Engineer: The starting design is a nanobody against a tail fiber protein, with both chains numbered sequentially.

Target: MDKKRLKSALSRDLDNQVYDETEEGIYFPRHGVMASGEYFDRINGGEWQRTPNLITKEGRIDAINTYIGSKAKPVGFYLALFSGAAAPADNWTAANFATVASEIVSLSEGYTLPTRAQFISTNATVDTFIDNMANVARLTIATASQLNVTGTALLTNSARGGTTGVLVSATKYPAARTFQDGDTYDVGYRFALTS

Nanobody: QVQLQESGGGLVQAGGSLRLSCAASGTIYRIDSAGWYRQAPGKERELVASINKSGRGNYADSVKGRFTISRDNAKNTVYLQMNSLKPEDTAVYYCAVVDPEDASSGYQNIYWGQGTQVTVSS

Backbone model:
Amino acid sequence: MDKKRLKSALSRDLDNQVYDETEEGIYFPRHGVMASGEYFDRINGGEWQRTPNLITKEGRIDAINTYIGSKAKPVGFYLALFSGAAAPADNWTAANFATVASEIVSLSEGYTLPTRAQFISTNATVDTFIDNMANVARLTIATASQLNVTGTALLTNSARGGTTGVLVSATKYPAARTFQDGDTYDVGYRFALTS
Amino acid sequence: QVQLQESGGGLVQAGGSLRLSCAASGTIYRIDSAGWYRQAPGKERELVASINKSGRGNYADSVKGRFTISRDNAKNTVYLQMNSLKPEDTAVYYCAVVDPEDASSGYQNIYWGQGTQVTVSS
């Protein structure tokens, strides 16, 4: 992004206190807070790649209901991989995810963990984000030839191919990730509130 | 208001074959992606197979090599060919279909069939 254009746009918006939704997050009017997220991935301990997420409508509703509402927090959060060509949409849900995204559910043409990978995070203290980067999800890839992964999602149900729970967020990478048998794949997710 | 019609279930002996069909109609005028799920008594519903827009199938390990998902876009129908059936395959099988985004609502909805019973006897 051009920093000069961004700075000019932010200055005008701050003066007018007008913001809109973006694909990366949601701006709230007047002194707003932006909720945003970012996925991190790397193959075989290589360089981290960073991809903005879409926080789904289902995920946003769950966040509100569990934070200020009376809904109990999910027991856990889990990272899933998918191979489909479709980009995440606001109307993706835990119920449709495995089908619409072509979730990777095979141990022999996918990853060897029998469940979606647990998202193990540490509570925020000073900075207003939470992530699993201190304990990334590490997956071992299995494939007879070559596996392609197009994106990652965060859900509250651990079952690969499952249809219950909440789809919190998802991302489709700018380019598919390609794997050989035995490759390791580290996946991280960061959720942030910014002003 | 049934939008998915499943058929092809029934009772079969181990080693036998069945072909499930799921025809979409009404609000679902075109299938984006689809899947077959199954639920045995006392178990959670699990993905058996899914198929994307390009026709590529994705399978659970327990059925790989025995089951084949396919689609006929002209008939708006998804199929599950089940070969070499085992008693462990006994379940209610559900078709799931994702439509293209509905222009009026902006949603990409998933629709479920009513389920069809498959019983594999030894």
């Amino acid at each position: 992004m051009d920093k000069k254009r961004l700075k000019s746009a932010l200055s005008r918006d701050l003066d007018n206190q007008v913001y809109d939704e973006t694909e990366e997050g949601i701006y709230f009017p007047r002194h707003g807070v932006m909720a945003s997220g970012e996925y991190f991935d790397r193959i075989n301990g290589g360089e981290w790649q960073r991809t903005p997420n879409l926080i789904t409508k289902e995920g946003r509703i769950d966040a509100i209901n569990t934070y200020i509402g009376s809904k109990a927090k999910p027991v856990g959060f889990y990272l899933a991989l998918f191979s489909g060509a479709a980009a995440p949409a606001d109307n993706w849900t835990a119920a449709n995810f495995a089908t619409v995204a072509s979730e990777i559910v095979s141990l022999s043409e996918g990853y060897t963990l029998p469940t979606r990978a647990q998202f193990i995070s540490t509570n925020a203290t000073v900075d207003t984000f939470i992530d699993n980067m201190a304990n990334v999800a590490r997956l071992t890839i299995a494939t007879a030839s070559q596996l392609n992964v197009t994106g990652t999602a965060l859900l509250t149900n651990s079952a690969r191919g499952g249809t219950t729970g909440v789809l919190v967020s998802a991302t489709k990478y700018p380019a598919a990730r390609t794997f050989q048998d035995g490759d390791t794949y580290d996946v991280g997710y960061r959720f942030a509130l910014t002003s | 208001q049934v939008q998915l019609q499943e058929s092809g279930g029934g009772l079969v002996q181990a080693g036998g074959s069945l072909r499930l069909s799921c025809a979409a109609s009404g609000t679902i005028y075109r299938i984006d992606s689809a899947g077959w799920y199954r639920q045995a008594p006392g178990k959670e519903r699990e993905l058996v197979a899914s198929i994307n827009k390009s026709g590529r199938g994705n399978y659970a390990d327990s059925v790989k090599g025995r089951f084949t998902i396919s689609r006929d876009n002209a008939k708006n129908t998804v199929y599950l060919q089940m070969n070499s059936l085992k008693p462990e395959d006994t379940a209610v099988y559900y078709c799931a279909v994702v439509d293209p985004e509905d222009a009026s609502s902006g949603y990409q909805n998933i629709y479920w069939g009513q389920g069809t019973q498959v019983t594999v006897s030894s």

How does it sit?

Analyst: Every structure and binding effect here is computed, not measured. The nanobody covers a short target helix and nearby loops. Its Ser33 and Tyr37 hydrogen-bond to the helix's Thr99, while Val98 and Ile110 rest against the helix. CDR3 reaches target Asn91 and Trp92, and binder Leu47, Asn58 and Asp61 hold the loop from Glu103 to Leu107.

Engineer: If S33N+G106P were made, would binding suffer?

Analyst: Yes, it is predicted to. Ser33 in CDR1 bonds to the target's Thr99 backbone, while Gly106 in CDR3 has no steady partner. The mutant has no reliable pose, and neither mutation can be singled out.

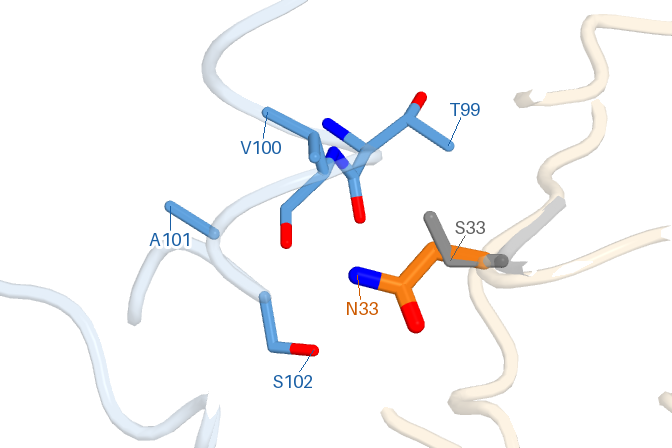
S33N overlaid on the earlier pose near Thr99 and Val100, with the old side chain gray, the new orange and target residues blue. Only one of the repeated predictions is pictured each time, with dashes for its possible hydrogen bonds; the text goes by what most predictions agree on, which may be fewer bonds.

Engineer: How does V98N change affinity?

Analyst: It probably lowers it. This CDR3 valine leans on target Val100, and with asparagine no clear pose emerges. A polar amide may suit that hydrophobic neighbour poorly.

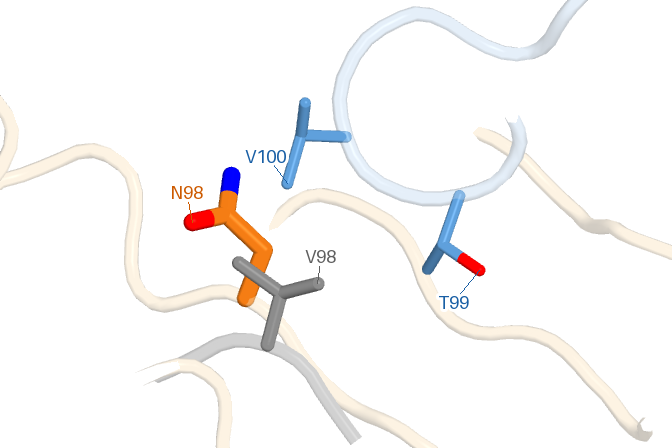
V98N beside target Thr99 and Val100.

Engineer: Can you tell me whether A34N damages the interface?

Analyst: Yes, binding likely suffers. Ala34 in CDR1 only grazes target Thr99, and the mutant's placement is uncertain. A larger side chain may lack room there.

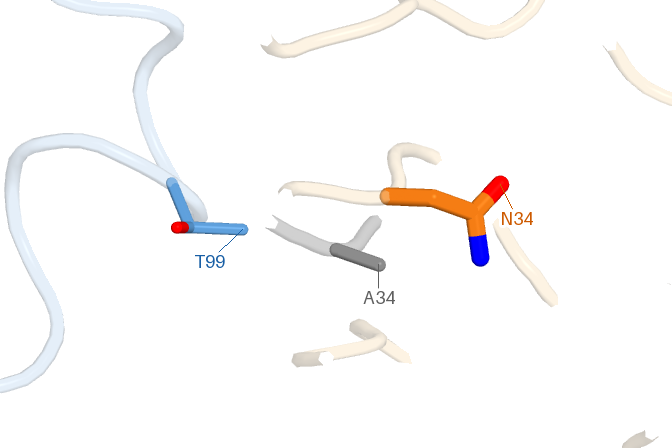
A34N near target Thr99.

Engineer: With S33N alone, should we expect improvement?

Analyst: Yes, improvement is expected, and this becomes the baseline. Asn33 keeps serine's bond to the target's Thr99 backbone, adds one to Val100's and packs against Thr99, plausibly through its longer reach. Binder Asp61 also gains a salt bridge with target Arg160. The earlier pair's decline now points to the proline.

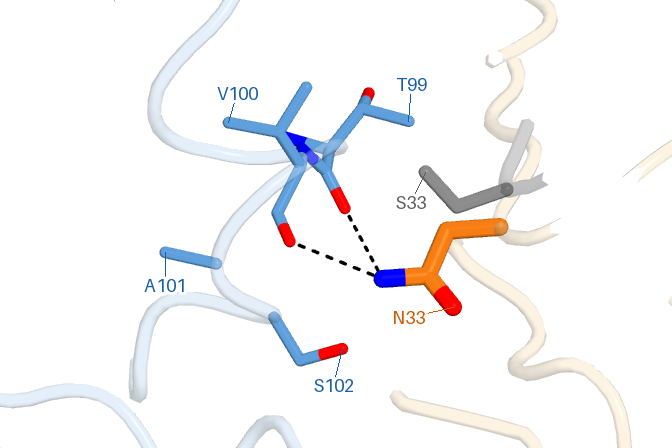
S33N with target Thr99 through Ser102.

Engineer: Would binding suffer with G106N?

Analyst: Yes, in the prediction. Gly106 just brushes target Ala89, and the mutant has no dependable pose, so contacts offer no explanation.

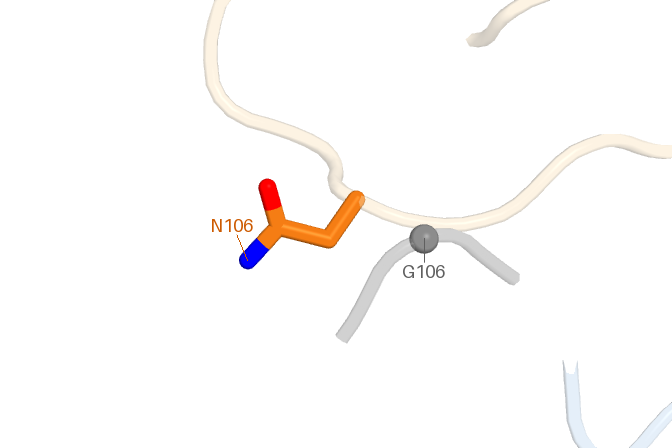
G106N, with no target residue close enough to draw.

Engineer: What does N52R do to affinity?

Analyst: It probably lowers it sharply. Asn52 in CDR2 has no lasting target contact, and the mutant's pose is unresolved. Arginine's bulk or charge may be unwelcome.

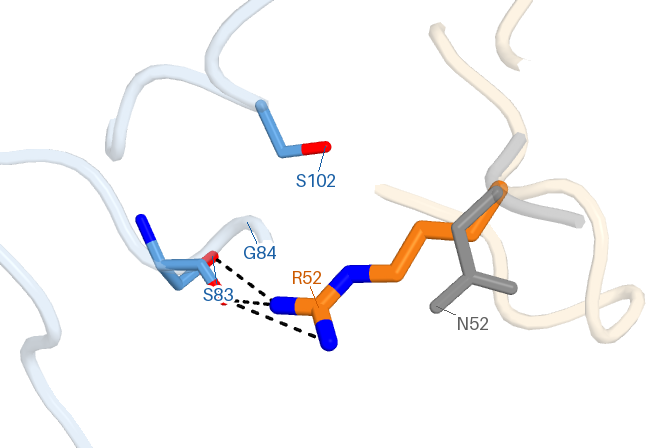
N52R near target Ser83, Gly84 and Ser102.

Engineer: Does Q108V damage the interface?

Analyst: No, it likely benefits binding, and it joins the baseline. This CDR3 position bonds to target Asn91 through its backbone, which valine preserves. Binder Gly106 gains a backbone-to-backbone bond with target Asp90, suggesting that the branched valine steadies the loop.

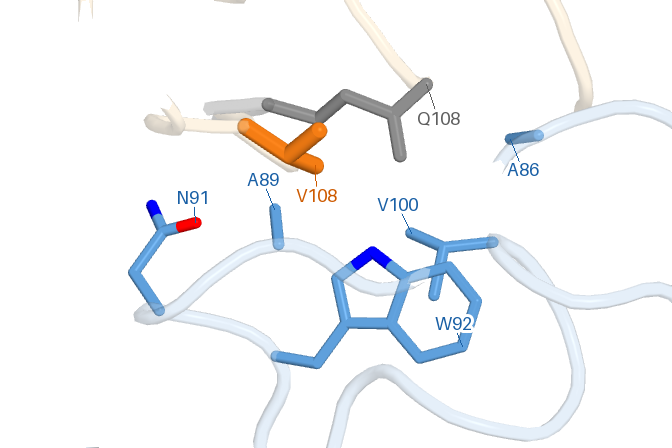
Q108V among target Ala89, Asn91, Trp92 and Val100.

Engineer: Should we expect Y59W+V98A to improve the binder?

Analyst: No, expect a decline. CDR2 position 59 skims target Val105 and Ser106 with either ring. Ala98 gives up valine's packing on target Val100, and despite new contacts elsewhere, binder Asp61 loses its bond to Ser106. The lost packing fits the V98N result, but neither mutation is isolated.

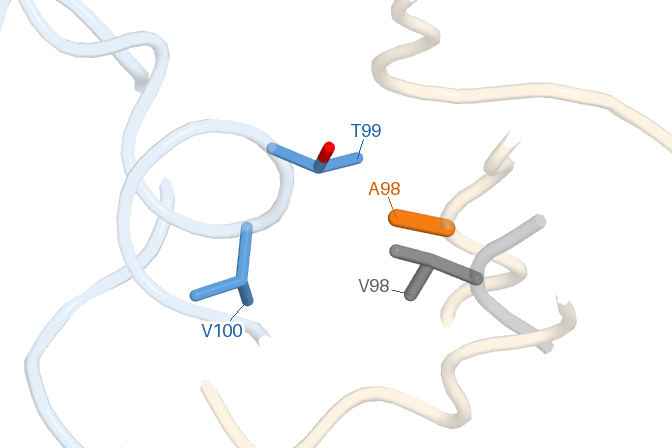
V98A beside target Thr99 and Val100.

Engineer: If G106N+Y107P were made, would binding suffer?

Analyst: Yes, the prediction is weaker binding. Pro107 packs on target Asn91 as tyrosine does, but position 106 loses its backbone bond to Asp90. Either mutation could be reshaping CDR3.

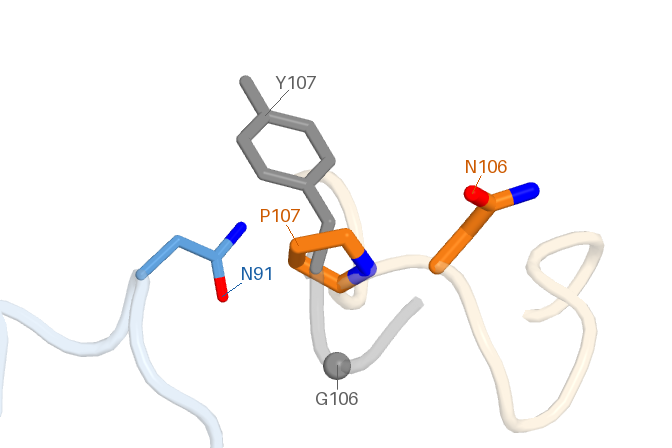
Y107P and G106N near target Asn91.

Engineer: How does G106N alone change affinity on this baseline?

Analyst: It probably raises it, so we carry it forward. Asn106 retains glycine's backbone bond to target Asp90 and adds a side-chain bond to that residue's backbone, while binder Val108 gains packing on Val100. The same mutation fares worse alongside Gln108, so Val108 may position the loop for it. This also implicates Pro107 in the preceding pair.

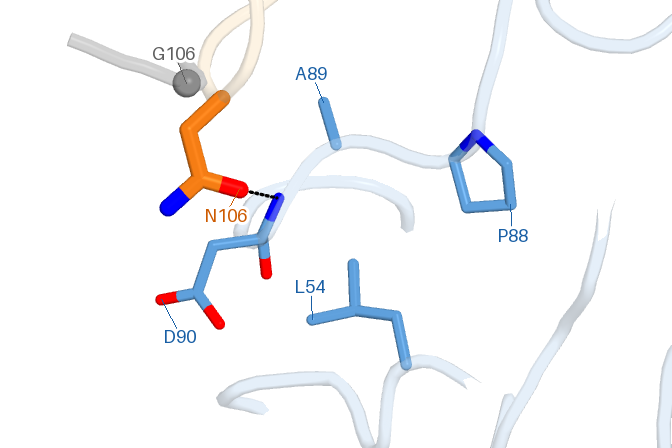
G106N near target Pro88, Ala89 and Asp90.

Engineer: Can you tell me whether Y107D harms the interface?

Analyst: Yes, binding likely suffers. Aspartate still packs on target Asn91, but binder Asn106 loses its backbone-to-backbone bond with Asp90, and no new contact compensates.

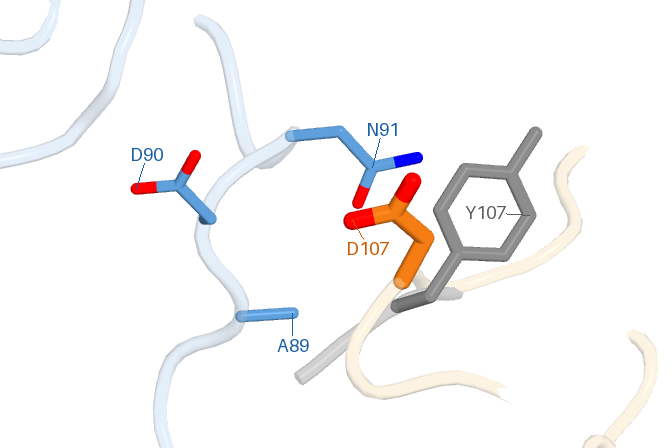
Y107D beside target Ala89, Asp90 and Asn91.

Engineer: If we introduced Y107D+I110T, should we expect improvement?

Analyst: Yes, improvement is expected, and both enter the baseline. In CDR3, Thr110 keeps isoleucine's packing on target Asn96 and adds a hydrogen bond to it, though it leaves Thr99. Asp107 stays against Asn91 and now bonds to Asp90's backbone. Asn106 trades its backbone-to-backbone bond for packing on Ala89, and some packing on target Thr99 and Trp92 disappears elsewhere. Thr110 reverses the aspartate's outcome, perhaps by reseating the loop, but its effect alone is unknown.

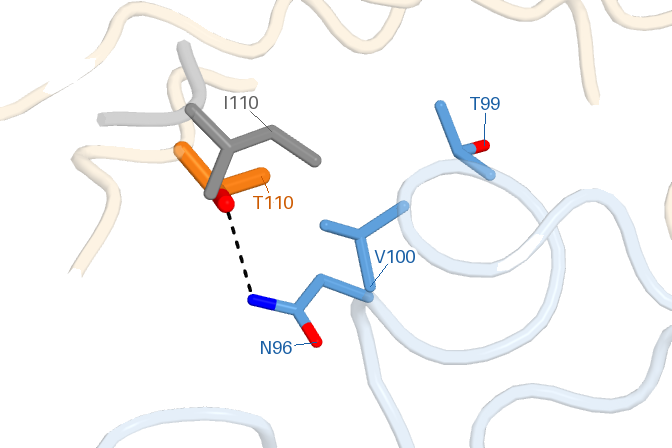
I110T with target Asn96, Thr99 and Val100.

Engineer: Would binding suffer with N52R now?

Analyst: Yes, a large drop is predicted again. Asn52 still has no steady partner, and arginine leaves no trustworthy pose. Contacts don't explain it, but the penalty survives the CDR3 changes.

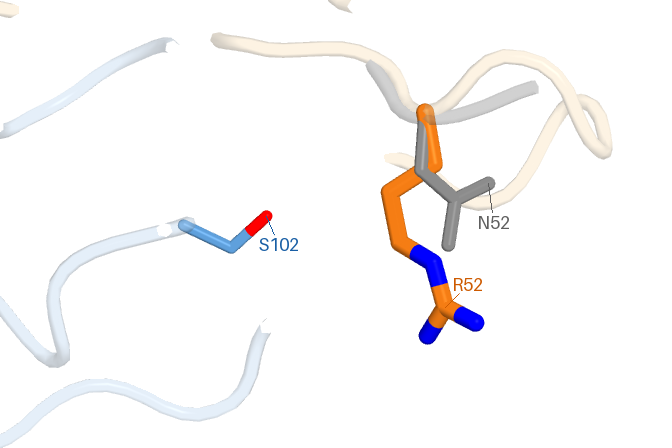
N52R overlaid on the earlier pose near target Ser102.

Engineer: How does N58S change affinity?

Analyst: It probably leaves it about unchanged, so Asn58 stays. The shorter serine loses this CDR2 position's bond to the target's Glu103 backbone, while binder Trp112 gains packing on Thr163. That bond seems dispensable, or its loss is offset.

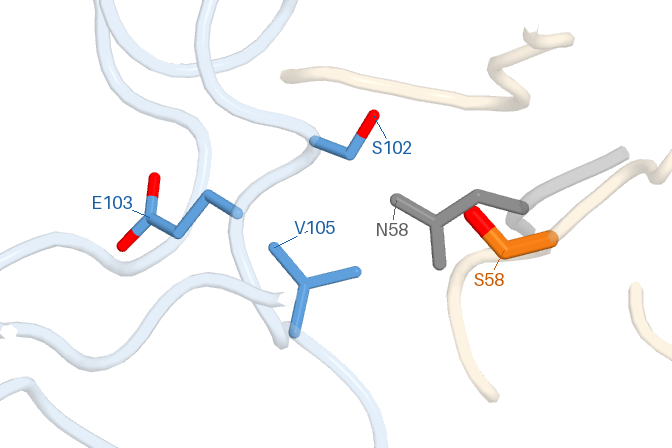
N58S near target Ser102, Glu103 and Val105.

Engineer: Does N33L damage the interface?

Analyst: Yes, binding likely suffers. Asn33 bonds to target Ser102 and the backbones of Thr99 and Val100. Leucine is similar in size and packs on the latter two, but its side chain cannot hydrogen-bond. Even with added packing elsewhere, polarity appears to matter here.

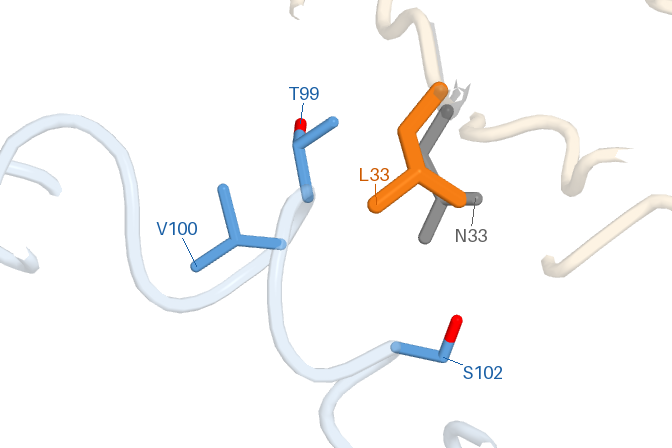
N33L with target Thr99, Val100 and Ser102.

Engineer: Should we expect S50T to improve the binder?

Analyst: Yes, improvement is expected, making it the baseline. Ser50 in CDR2 grazes target Ala98, and threonine also brushes Thr99 and Ser102. Its methyl may fill a small gap, but binder Glu44, Arg45 and Leu47 lose contacts with target Thr164, Thr163 and Gly161, so contacts don't clearly explain the gain.

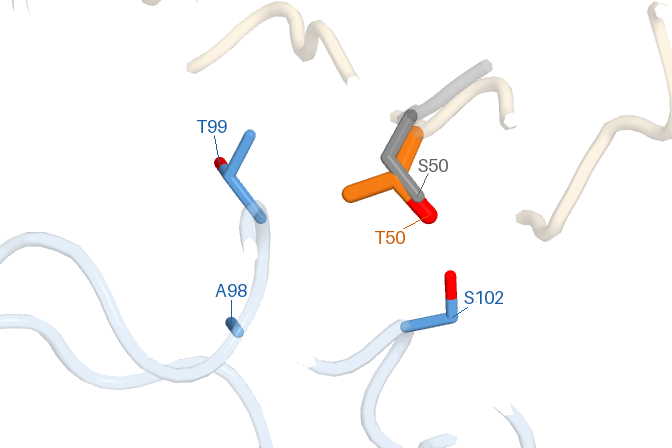
S50T near target Ala98, Thr99 and Ser102.

Engineer: Which design is best overall?

Analyst: The one with S33N+S50T+G106N+Y107D+Q108V+I110T. It has a confidently modelled interface and is predicted to bind far better than the start.

Its sequence: QVQLQESGGGLVQAGGSLRLSCAASGTIYRIDNAGWYRQAPGKERELVATINKSGRGNYADSVKGRFTISRDNAKNTVYLQMNSLKPEDTAVYYCAVVDPEDASSNDVNTYWGQGTQVTVSS

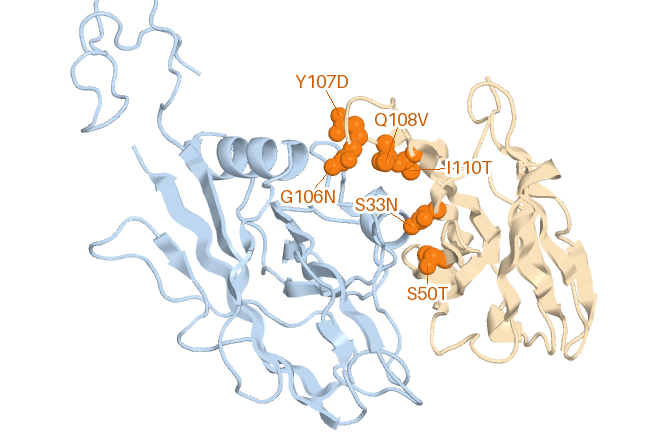
The final complex, with the target pale blue, the binder pale orange and changed side chains as orange spheres.

Engineer: What does this target want from a binder?

Analyst: The predictions favor hydrogen bonds around its helix, from binder Asn33 and Tyr37 to Thr99 and from Thr110 to Asn96, with a small threonine nearby at 50. Target Val100 suits hydrophobic partners, here valines at 98 and 108. The loop from Ala89 to Asn91 takes the short polar Asn106 and Asp107, but context matters: the first is favored only with Val108 present, the second only with Thr110. Framework Leu47 supplies hydrophobic packing on target Val105, and Asp61 hydrogen-bonds to Ser106 and Leu107, while position 58 tolerates serine.

The predictions argue against arginine at 52 most strongly, and also against leucine at 33, asparagine at 34 or 98, and probably proline at 106 or 107.